Side-chain substitutions in an antibody Fv directed at an archaeal DUF2283 domain-containing protein

The surface that the binder covers on this DUF2283 domain-containing protein from Archaea consists of several β-strands and their adjoining loops, where aromatic and aliphatic side chains lie among charged ones. All structures and effects on binding described here come from computation, and none is measured.

Target sequence: MDVKTKIYYDKDYDQLLISQKQENEKIKHNFMFDDFTISLTGSGKIVAIEVFSASEYLDEMGINSKTLENIQSAEIIIEPKRDFIFIGFMIHSNLITKEGQIRVPLATLPRDYIKA

Starting design: VH: QVQLVQSGAEVKKPGSSVKVSCKASGGTFDNSANSWVRQAPGQGLEWMGGIIPYFDMTNYAQKFQGRVTITADESTSTAYMELSSLRSEDTAVYYCARNDGPTLGGILRYWGRGTLVTVSS VL: DIQMTQSPSTLSASVGDRVTITCRASEGIKRPPAWYQQKPGKAPKLLIYKDSNLESGVPSRFSGSRSGTEFTLTISSLQPDDFATYYCQQRSGPQVTFGGGTKVEIK

The predicted pose of the binder on its target:
Amino acid sequence: MDVKTKIYYDKDYDQLLISQKQENEKIKHNFMFDDFTISLTGSGKIVAIEVFSASEYLDEMGINSKTLENIQSAEIIIEPKRDFIFIGFMIHSNLITKEGQIRVPLATLPRDYIKA
Amino acid sequence: QVQLVQSGAEVKKPGSSVKVSCKASGGTFDNSANSWVRQAPGQGLEWMGGIIPYFDMTNYAQKFQGRVTITADESTSTAYMELSSLRSEDTAVYYCARNDGPTLGGILRYWGRGTLVTVSS
Amino acid sequence: DIQMTQSPSTLSASVGDRVTITCRASEGIKRPPAWYQQKPGKAPKLLIYKDSNLESGVPSRFSGSRSGTEFTLTISSLQPDDFATYYCQQRSGPQVTFGGGTKVEIK
Repeated sequence: MDVKTKIYYDKDYDQLLISQKQENEKIKHNFMFDDFTISLTGSGKIVAIEVFSASEYLDEMGINSKTLENIQSAEIIIEPKRDFIFIGFMIHSNLITKEGQIRVPLATLPRDYIKA
Repeated sequence: QVQLVQSGAEVKKPGSSVKVSCKASGGTFDNSANSWVRQAPGQGLEWMGGIIPYFDMTNYAQKFQGRVTITADESTSTAYMELSSLRSEDTAVYYCARNDGPTLGGILRYWGRGTLVTVSS
Repeated sequence: DIQMTQSPSTLSASVGDRVTITCRASEGIKRPPAWYQQKPGKAPKLLIYKDSNLESGVPSRFSGSRSGTEFTLTISSLQPDDFATYYCQQRSGPQVTFGGGTKVEIK
């Protein structure tokens, strides 16, 4: 199945949800880190991210509330690195594309659950 | 206007399972979080977990991890909560609730009327 | 998990009284709490979200506030329709908790 990145912004709570979860996958664990929650399958694959206070957290990347309220599509890349998990994304909004990244230090996550 | 219609009351024996349904009408089913909250007689509210159908994303309260399964059927706009290995202390009213957005544990703006599940020998 | 300590558990009051119900989180929370009203035999009803926002149709005598880890629901002048049980709700991380409830009874 060709599953595109699903993205939704809840303006009432200023929360951004991004998912690449496939229909045959099950979320087994959810971990909160700072202003976001990372969702993992039983095999340790990171499949979803919730960003709380999204307009505040992402503002330094030029992703403000207007961009978040007008999201049309997104692409996301989740890559494990030596000391962190890299989460790169592109948000397409009103003919404008904004790029952002989130870096999750591995030291802040339970080591037994990280298998990106 | 969002309305939530829950399945009827059930009487169950210890060790069995129960599956409660919650059919939504109005609003956007796929992008809304469906949550389950129970209330034992004379007790407070206890969150059990929820699902965001659009993302097929679930989150369960630690107390119920391993015994609860929450699913959704987008084609019928219906969410389900199944609780297994029932005990007498699982006797409670089980509510479904929804908010307008895909935030698990956000506002529970819309509530069903509840489903009484009685677990007795 | 974050514990929510709601107080008082029971409150006796007369019509016209100012009523204050408090929830305290065991640690700092970044997400605004919500408040619910529940009458006997009925489902809970949302009153306040995002600390102080009134849900549509909720009378202005209800208000919410926050100071640090303490969250307060106030009824400025209690009315007969307000005798009910009140619950706070919070989410911080993957778990959701309700306070233990406050039953507001006629004095």

Residues are numbered sequentially along each chain. Heavy and light residues belong to the antibody, and all others to the target. Each step modifies the best design so far.

Step 1. The variant with tyrosine in place of heavy Asn31, in CDR-H1, is predicted to bind about as strongly as the starting design. Asparagine has no stable contact, whereas tyrosine rests against target Tyr8. Light Lys50 meanwhile loses its packing against Asp12, which may offset the gain. The substitution is not retained.

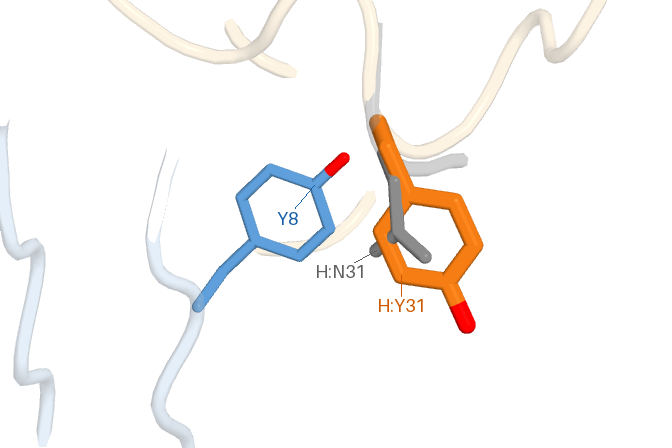
Tyrosine (orange) in place of heavy Asn31 (gray), with target Tyr8 (blue). Throughout, dashed lines are the polar contacts of just the one model drawn; only those that persist from model to model count as bonds in the text.

Step 2. Given phenylalanine in place of light Arg31, in CDR-L1, the variant is expected to surpass the starting design in binding. Both residues lie against target Phe52, but an uncharged ring plausibly suits this nonpolar partner better. Neighboring light Lys30 also gains a hydrogen bond to the backbone of Asp34. This becomes the best design so far.

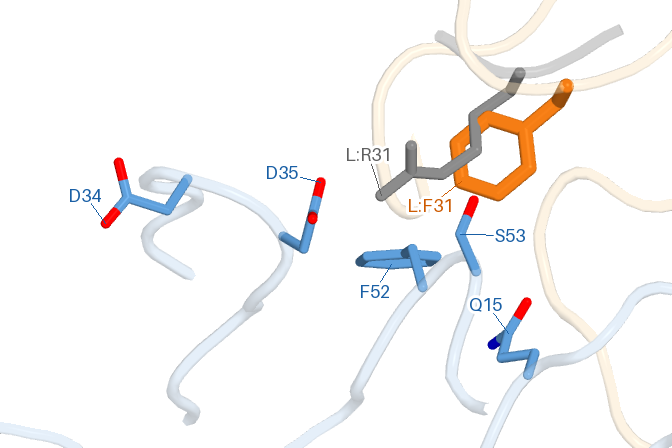
Phenylalanine in place of light Arg31, with target Gln15, Asp34, Asp35 and Phe52.

Step 3. With tyrosine in place of heavy Phe55 (CDR-H2) and arginine in place of heavy Pro102 (CDR-H3), predicted binding underperforms the best design so far. Phenylalanine lies across target Lys6, Ile7, Tyr8, Leu17 and Ser19, and tyrosine gives up Ile7 and Tyr8. Arginine preserves the proline's contact with Tyr8. The lost packing suggests a cause, but this step cannot separate the substitutions. Both are discarded.

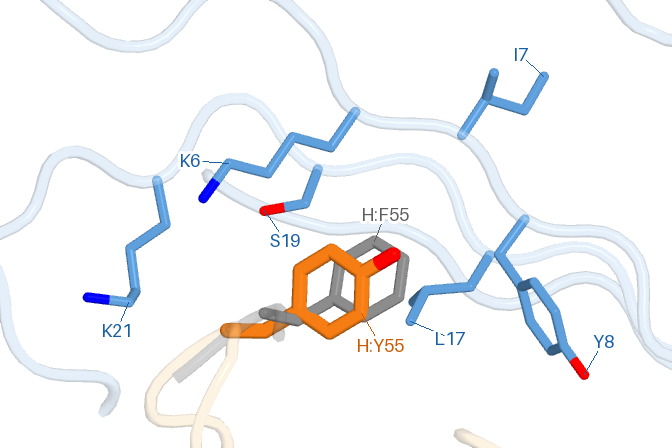
Tyrosine in place of heavy Phe55, with target Lys6, Ile7, Tyr8, Leu17 and Ser19.

Step 4. The computed effect on binding of leucine in place of heavy Phe55, together with valine in place of light Gly93 in CDR-L3, is negative. The glycine only grazes target Met32, Thr37 and Phe52. The variant cannot be positioned reliably on the target, so its contacts offer no explanation, and neither substitution is kept.

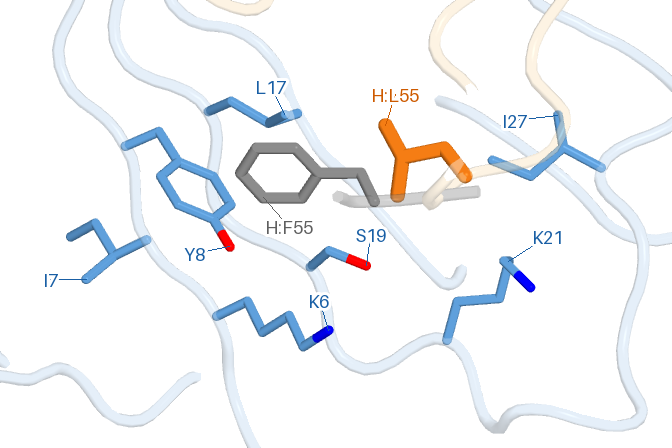
Leucine in place of heavy Phe55, with target Lys6, Tyr8, Leu17 and Ile27.

Step 5. Taken alone, tyrosine in place of light Lys50, in CDR-L2, is predicted to make binding less tight. Lysine donates a hydrogen bond to the backbone of target Asp12, while tyrosine merely leans on that residue. Losing this bond to an acidic loop is a plausible cause, and lysine stays.

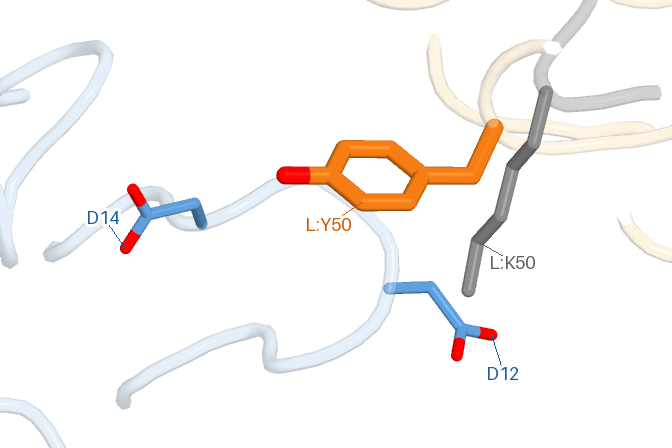
Tyrosine in place of light Lys50, with target Asp12 and Asp14.

Step 6. With isoleucine in place of heavy Thr58, in CDR-H2, modelled binding would probably be compromised. Threonine only brushes target Ile27. Isoleucine forms a backbone hydrogen bond to Asn30, as threonine does in the starting design, while heavy Phe55 loses contact with Ile7. These changes do not clearly explain the decline, and threonine remains.

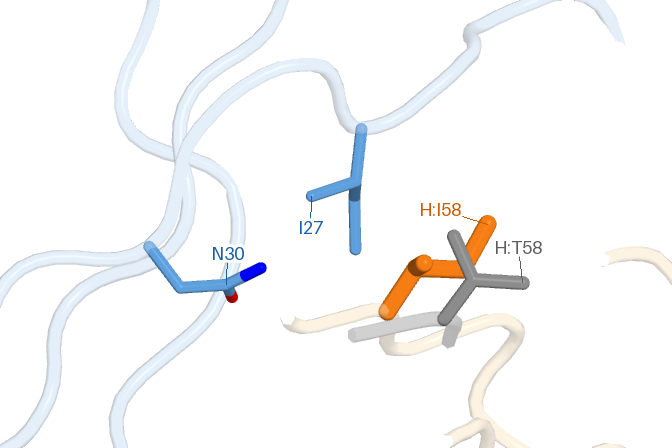
Isoleucine in place of heavy Thr58, with target Ile27 and Asn30.

Step 7. The variant with tyrosine in place of light Phe31 is predicted to bind about as strongly as the best design so far. Packing against target Phe52 gives way to glancing contacts with Tyr13, Phe52 and Ser53. Heavy Thr103 gains contact with Tyr13, perhaps in compensation. Phenylalanine is retained.

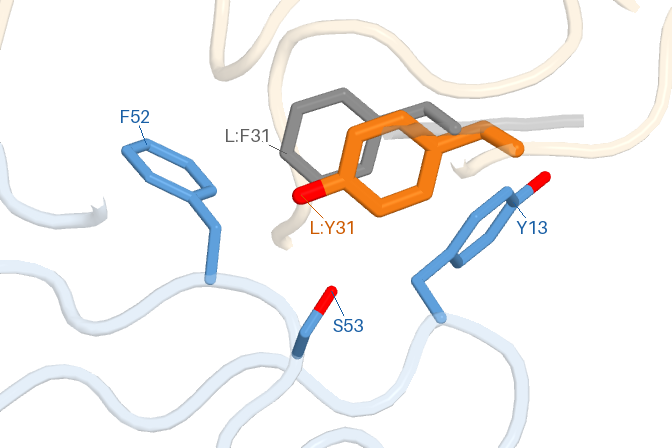
Tyrosine in place of light Phe31, with target Tyr13, Phe52 and Ser53.

Step 8. Given leucine in place of light Arg91, in CDR-L3, the variant is expected roughly to equal the best design so far in binding. Arginine hydrogen-bonds to target Gln15 and lies against Phe52, whereas leucine makes no lasting contact. These interactions thus seem to contribute little here, although arginine is carried forward.

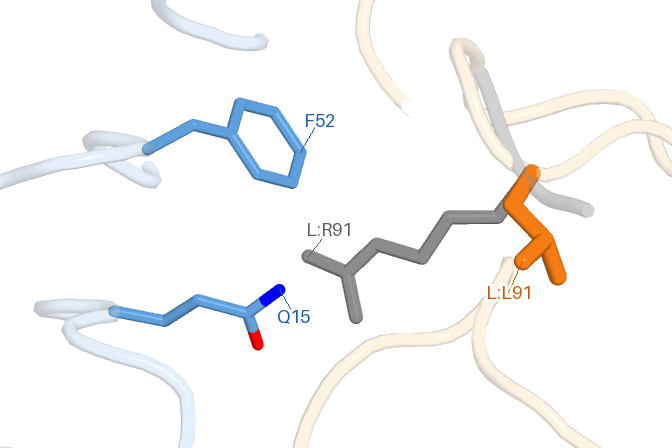
Leucine in place of light Arg91, with target Gln15 and Phe52.

Step 9. With histidine in place of light Phe31, computed binding parallels that of the best design so far. The smaller, more polar ring still meets target Phe52, which suggests that an aromatic face matters more than the particular ring. The substitution is not adopted.

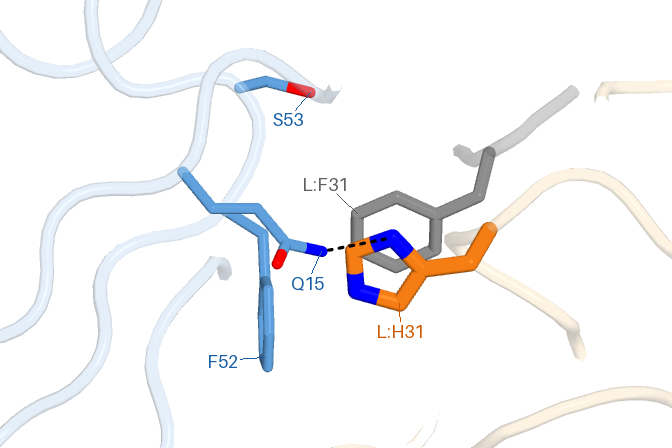
Histidine in place of light Phe31, with target Gln15, Phe52 and Ser53.

Step 10. The predicted effect on binding of alanine in place of heavy Phe55 and isoleucine in place of heavy Gly106, in CDR-H3, is negative. Alanine scarcely reaches target Lys6 and Leu17, and neither residue at position 106 engages the target steadily. Heavy Leu104 gains contact with Leu17. Removal of the ring is the likelier cause, though it is not isolated, and the pair is dropped.

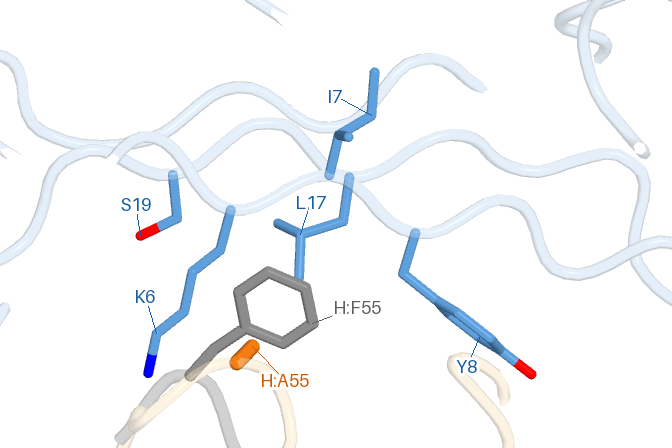
Alanine in place of heavy Phe55, with target Lys6, Ile7, Tyr8, Leu17 and Ser19.

Step 11. Taken alone, tyrosine in place of heavy Phe55 is expected to bind the target less tightly. Contacts with target Ile7 and Tyr8 again disappear, and heavy Met57 leaves Ala48, although heavy Asp56 gains a salt bridge to Lys26. The added hydroxyl appears to disturb the ring's fit on the strands, which could suffice to explain step 3. Phenylalanine stays.

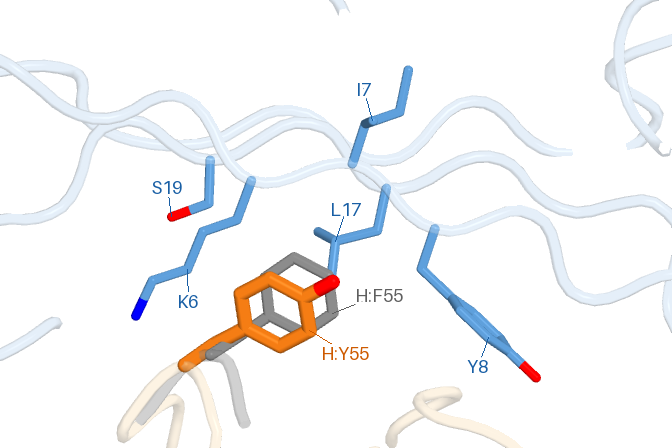
Tyrosine in place of heavy Phe55, with target Lys6, Ile7, Tyr8, Leu17 and Ser19.

Step 12. With proline in place of heavy Ile107, in CDR-H3, modelled binding would probably be improved. Both residues pack against target Tyr13, and heavy Arg109 now forms a salt bridge with Asp12. Proline restricts the backbone and often stacks well on aromatic rings, so it may hold the loop in a favorable shape. This becomes the best design so far.

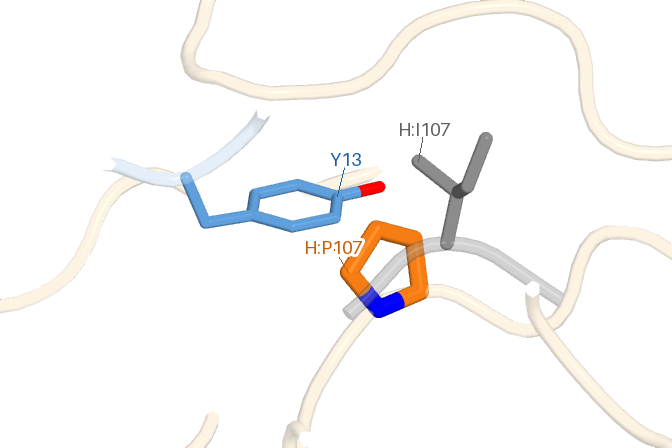
Proline in place of heavy Ile107, with target Tyr13.

Step 13. On this new background, the variant with tyrosine in place of light Phe31 is predicted to bind about as strongly as its parent. Phenylalanine here contacts target Met32 and Phe52, and tyrosine keeps only Phe52. The hydroxyl again seems tolerated without benefit, so phenylalanine remains.

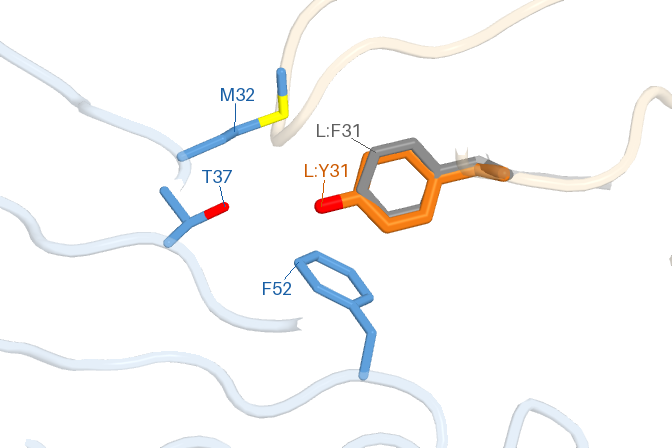
Tyrosine in place of light Phe31, with target Met32, Thr37 and Phe52.

Step 14. Given asparagine in place of light Lys50, the variant is expected approximately to match the best design so far in binding. Asparagine preserves both the hydrogen bond to the backbone of target Asp12 and the packing against Tyr13. Together with step 5, this suggests that the bond matters more than the positive charge. Lysine is kept.

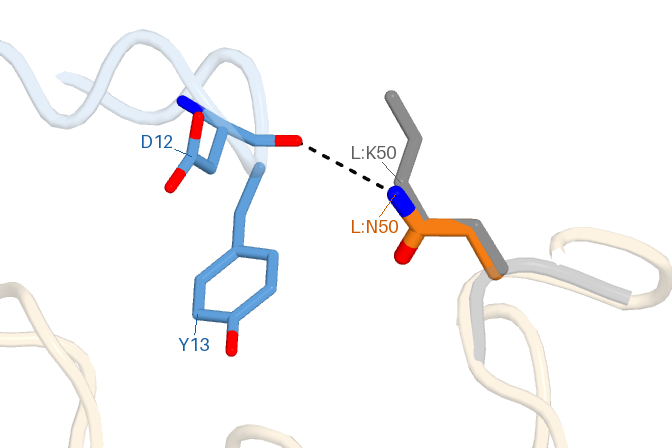
Asparagine in place of light Lys50, with target Asp12 and Tyr13.

Step 15. With arginine in place of heavy Gly101 (CDR-H3) and asparagine in place of light Pro94 (CDR-L3), predicted binding outperforms the best design so far. Glycine hardly reaches target Asp10, whereas arginine forms salt bridges with Asp10 and Asp12 and lies against Tyr8 and Tyr13. Asparagine keeps the proline's contact with Asn30. Elsewhere, light Phe31 and Pro32 gain contact with Tyr13, and heavy Asp100 no longer sits near the like-charged Asp12. Better charge complementarity is a plausible explanation, but neither substitution is tested alone. Both are carried forward.

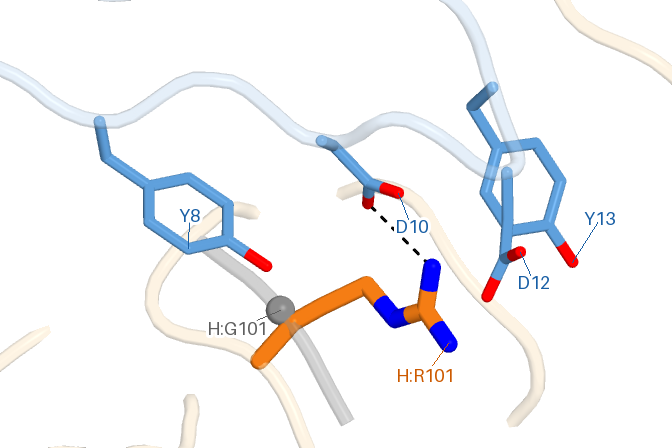
Arginine in place of heavy Gly101, with target Tyr8, Asp10, Asp12 and Tyr13.

Step 16. The computed effect on binding of asparagine in place of heavy Phe55 and leucine in place of light Arg91 is strongly negative. The small, polar asparagine only skims target Ser19, Lys21 and Ile27. Leucine trades the arginine's Glu50 salt bridge and Phe52 packing for contact with Tyr13. The binder shifts, and heavy Tyr54 and Asp56 lose their backbone hydrogen bonds to Lys6 and Lys21. Since leucine is tolerated in step 8, albeit on an earlier background, loss of the ring is the likelier cause. Neither substitution is kept.

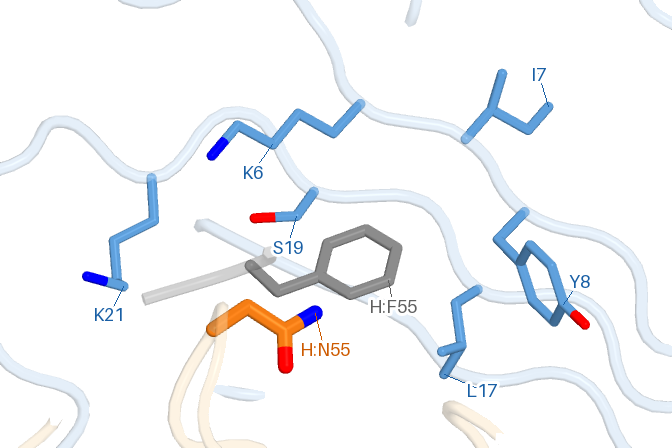
Asparagine in place of heavy Phe55, with target Lys6, Tyr8, Leu17, Ser19 and Lys21.

Step 17. Taken alone, serine in place of light Val96, in CDR-L3, is predicted to leave binding about as tight as before. Neither residue contacts the target consistently. Light Asn94 gains hydrogen bonds to Asn30 and Ser39 while light Arg91 loses its salt bridge to Glu50, among other changes that may cancel. Valine is retained.

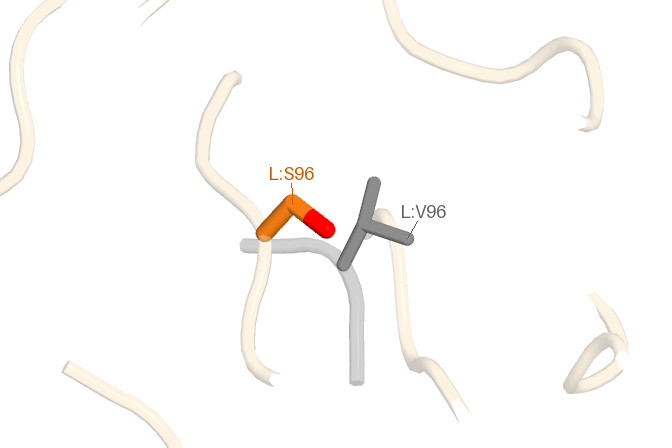
Serine in place of light Val96, with no target residue close enough to be drawn.

The best design overall is that of step 15, carrying light Phe31 and Asn94 and heavy Arg101 and Pro107. It is predicted to bind far better than the starting design, and its interface is modelled with confidence.

Final design: VH: QVQLVQSGAEVKKPGSSVKVSCKASGGTFDNSANSWVRQAPGQGLEWMGGIIPYFDMTNYAQKFQGRVTITADESTSTAYMELSSLRSEDTAVYYCARNDRPTLGGPLRYWGRGTLVTVSS VL: DIQMTQSPSTLSASVGDRVTITCRASEGIKFPPAWYQQKPGKAPKLLIYKDSNLESGVPSRFSGSRSGTEFTLTISSLQPDDFATYYCQQRSGNQVTFGGGTKVEIK

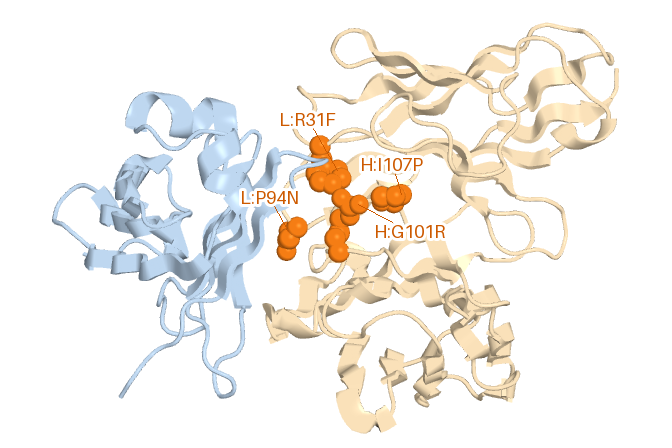
The final complex, with the target in pale blue, the binder in pale orange and the side chains that differ from the start as orange spheres.

On the strand surface around target Tyr8 and Leu17, the predictions favor phenylalanine at heavy 55, flanked by the backbone hydrogen bonds of heavy Tyr54 and Asp56 and the packing of heavy Met57. At the acidic patch of Asp10 and Asp12, beside Tyr13, they favor proline at heavy 107, a hydrogen-bond donor such as lysine or asparagine at light 50, and probably arginine at heavy 101, which is tested only alongside light Asn94. Against target Phe52, they favor an aromatic ring at light 31 over arginine, with phenylalanine, tyrosine and histidine roughly equivalent.

The predictions argue against tyrosine at light 50, isoleucine at heavy 58 and, most consistently, replacing heavy Phe55. Every variant without that phenylalanine fares worse, including the one that only adds a hydroxyl.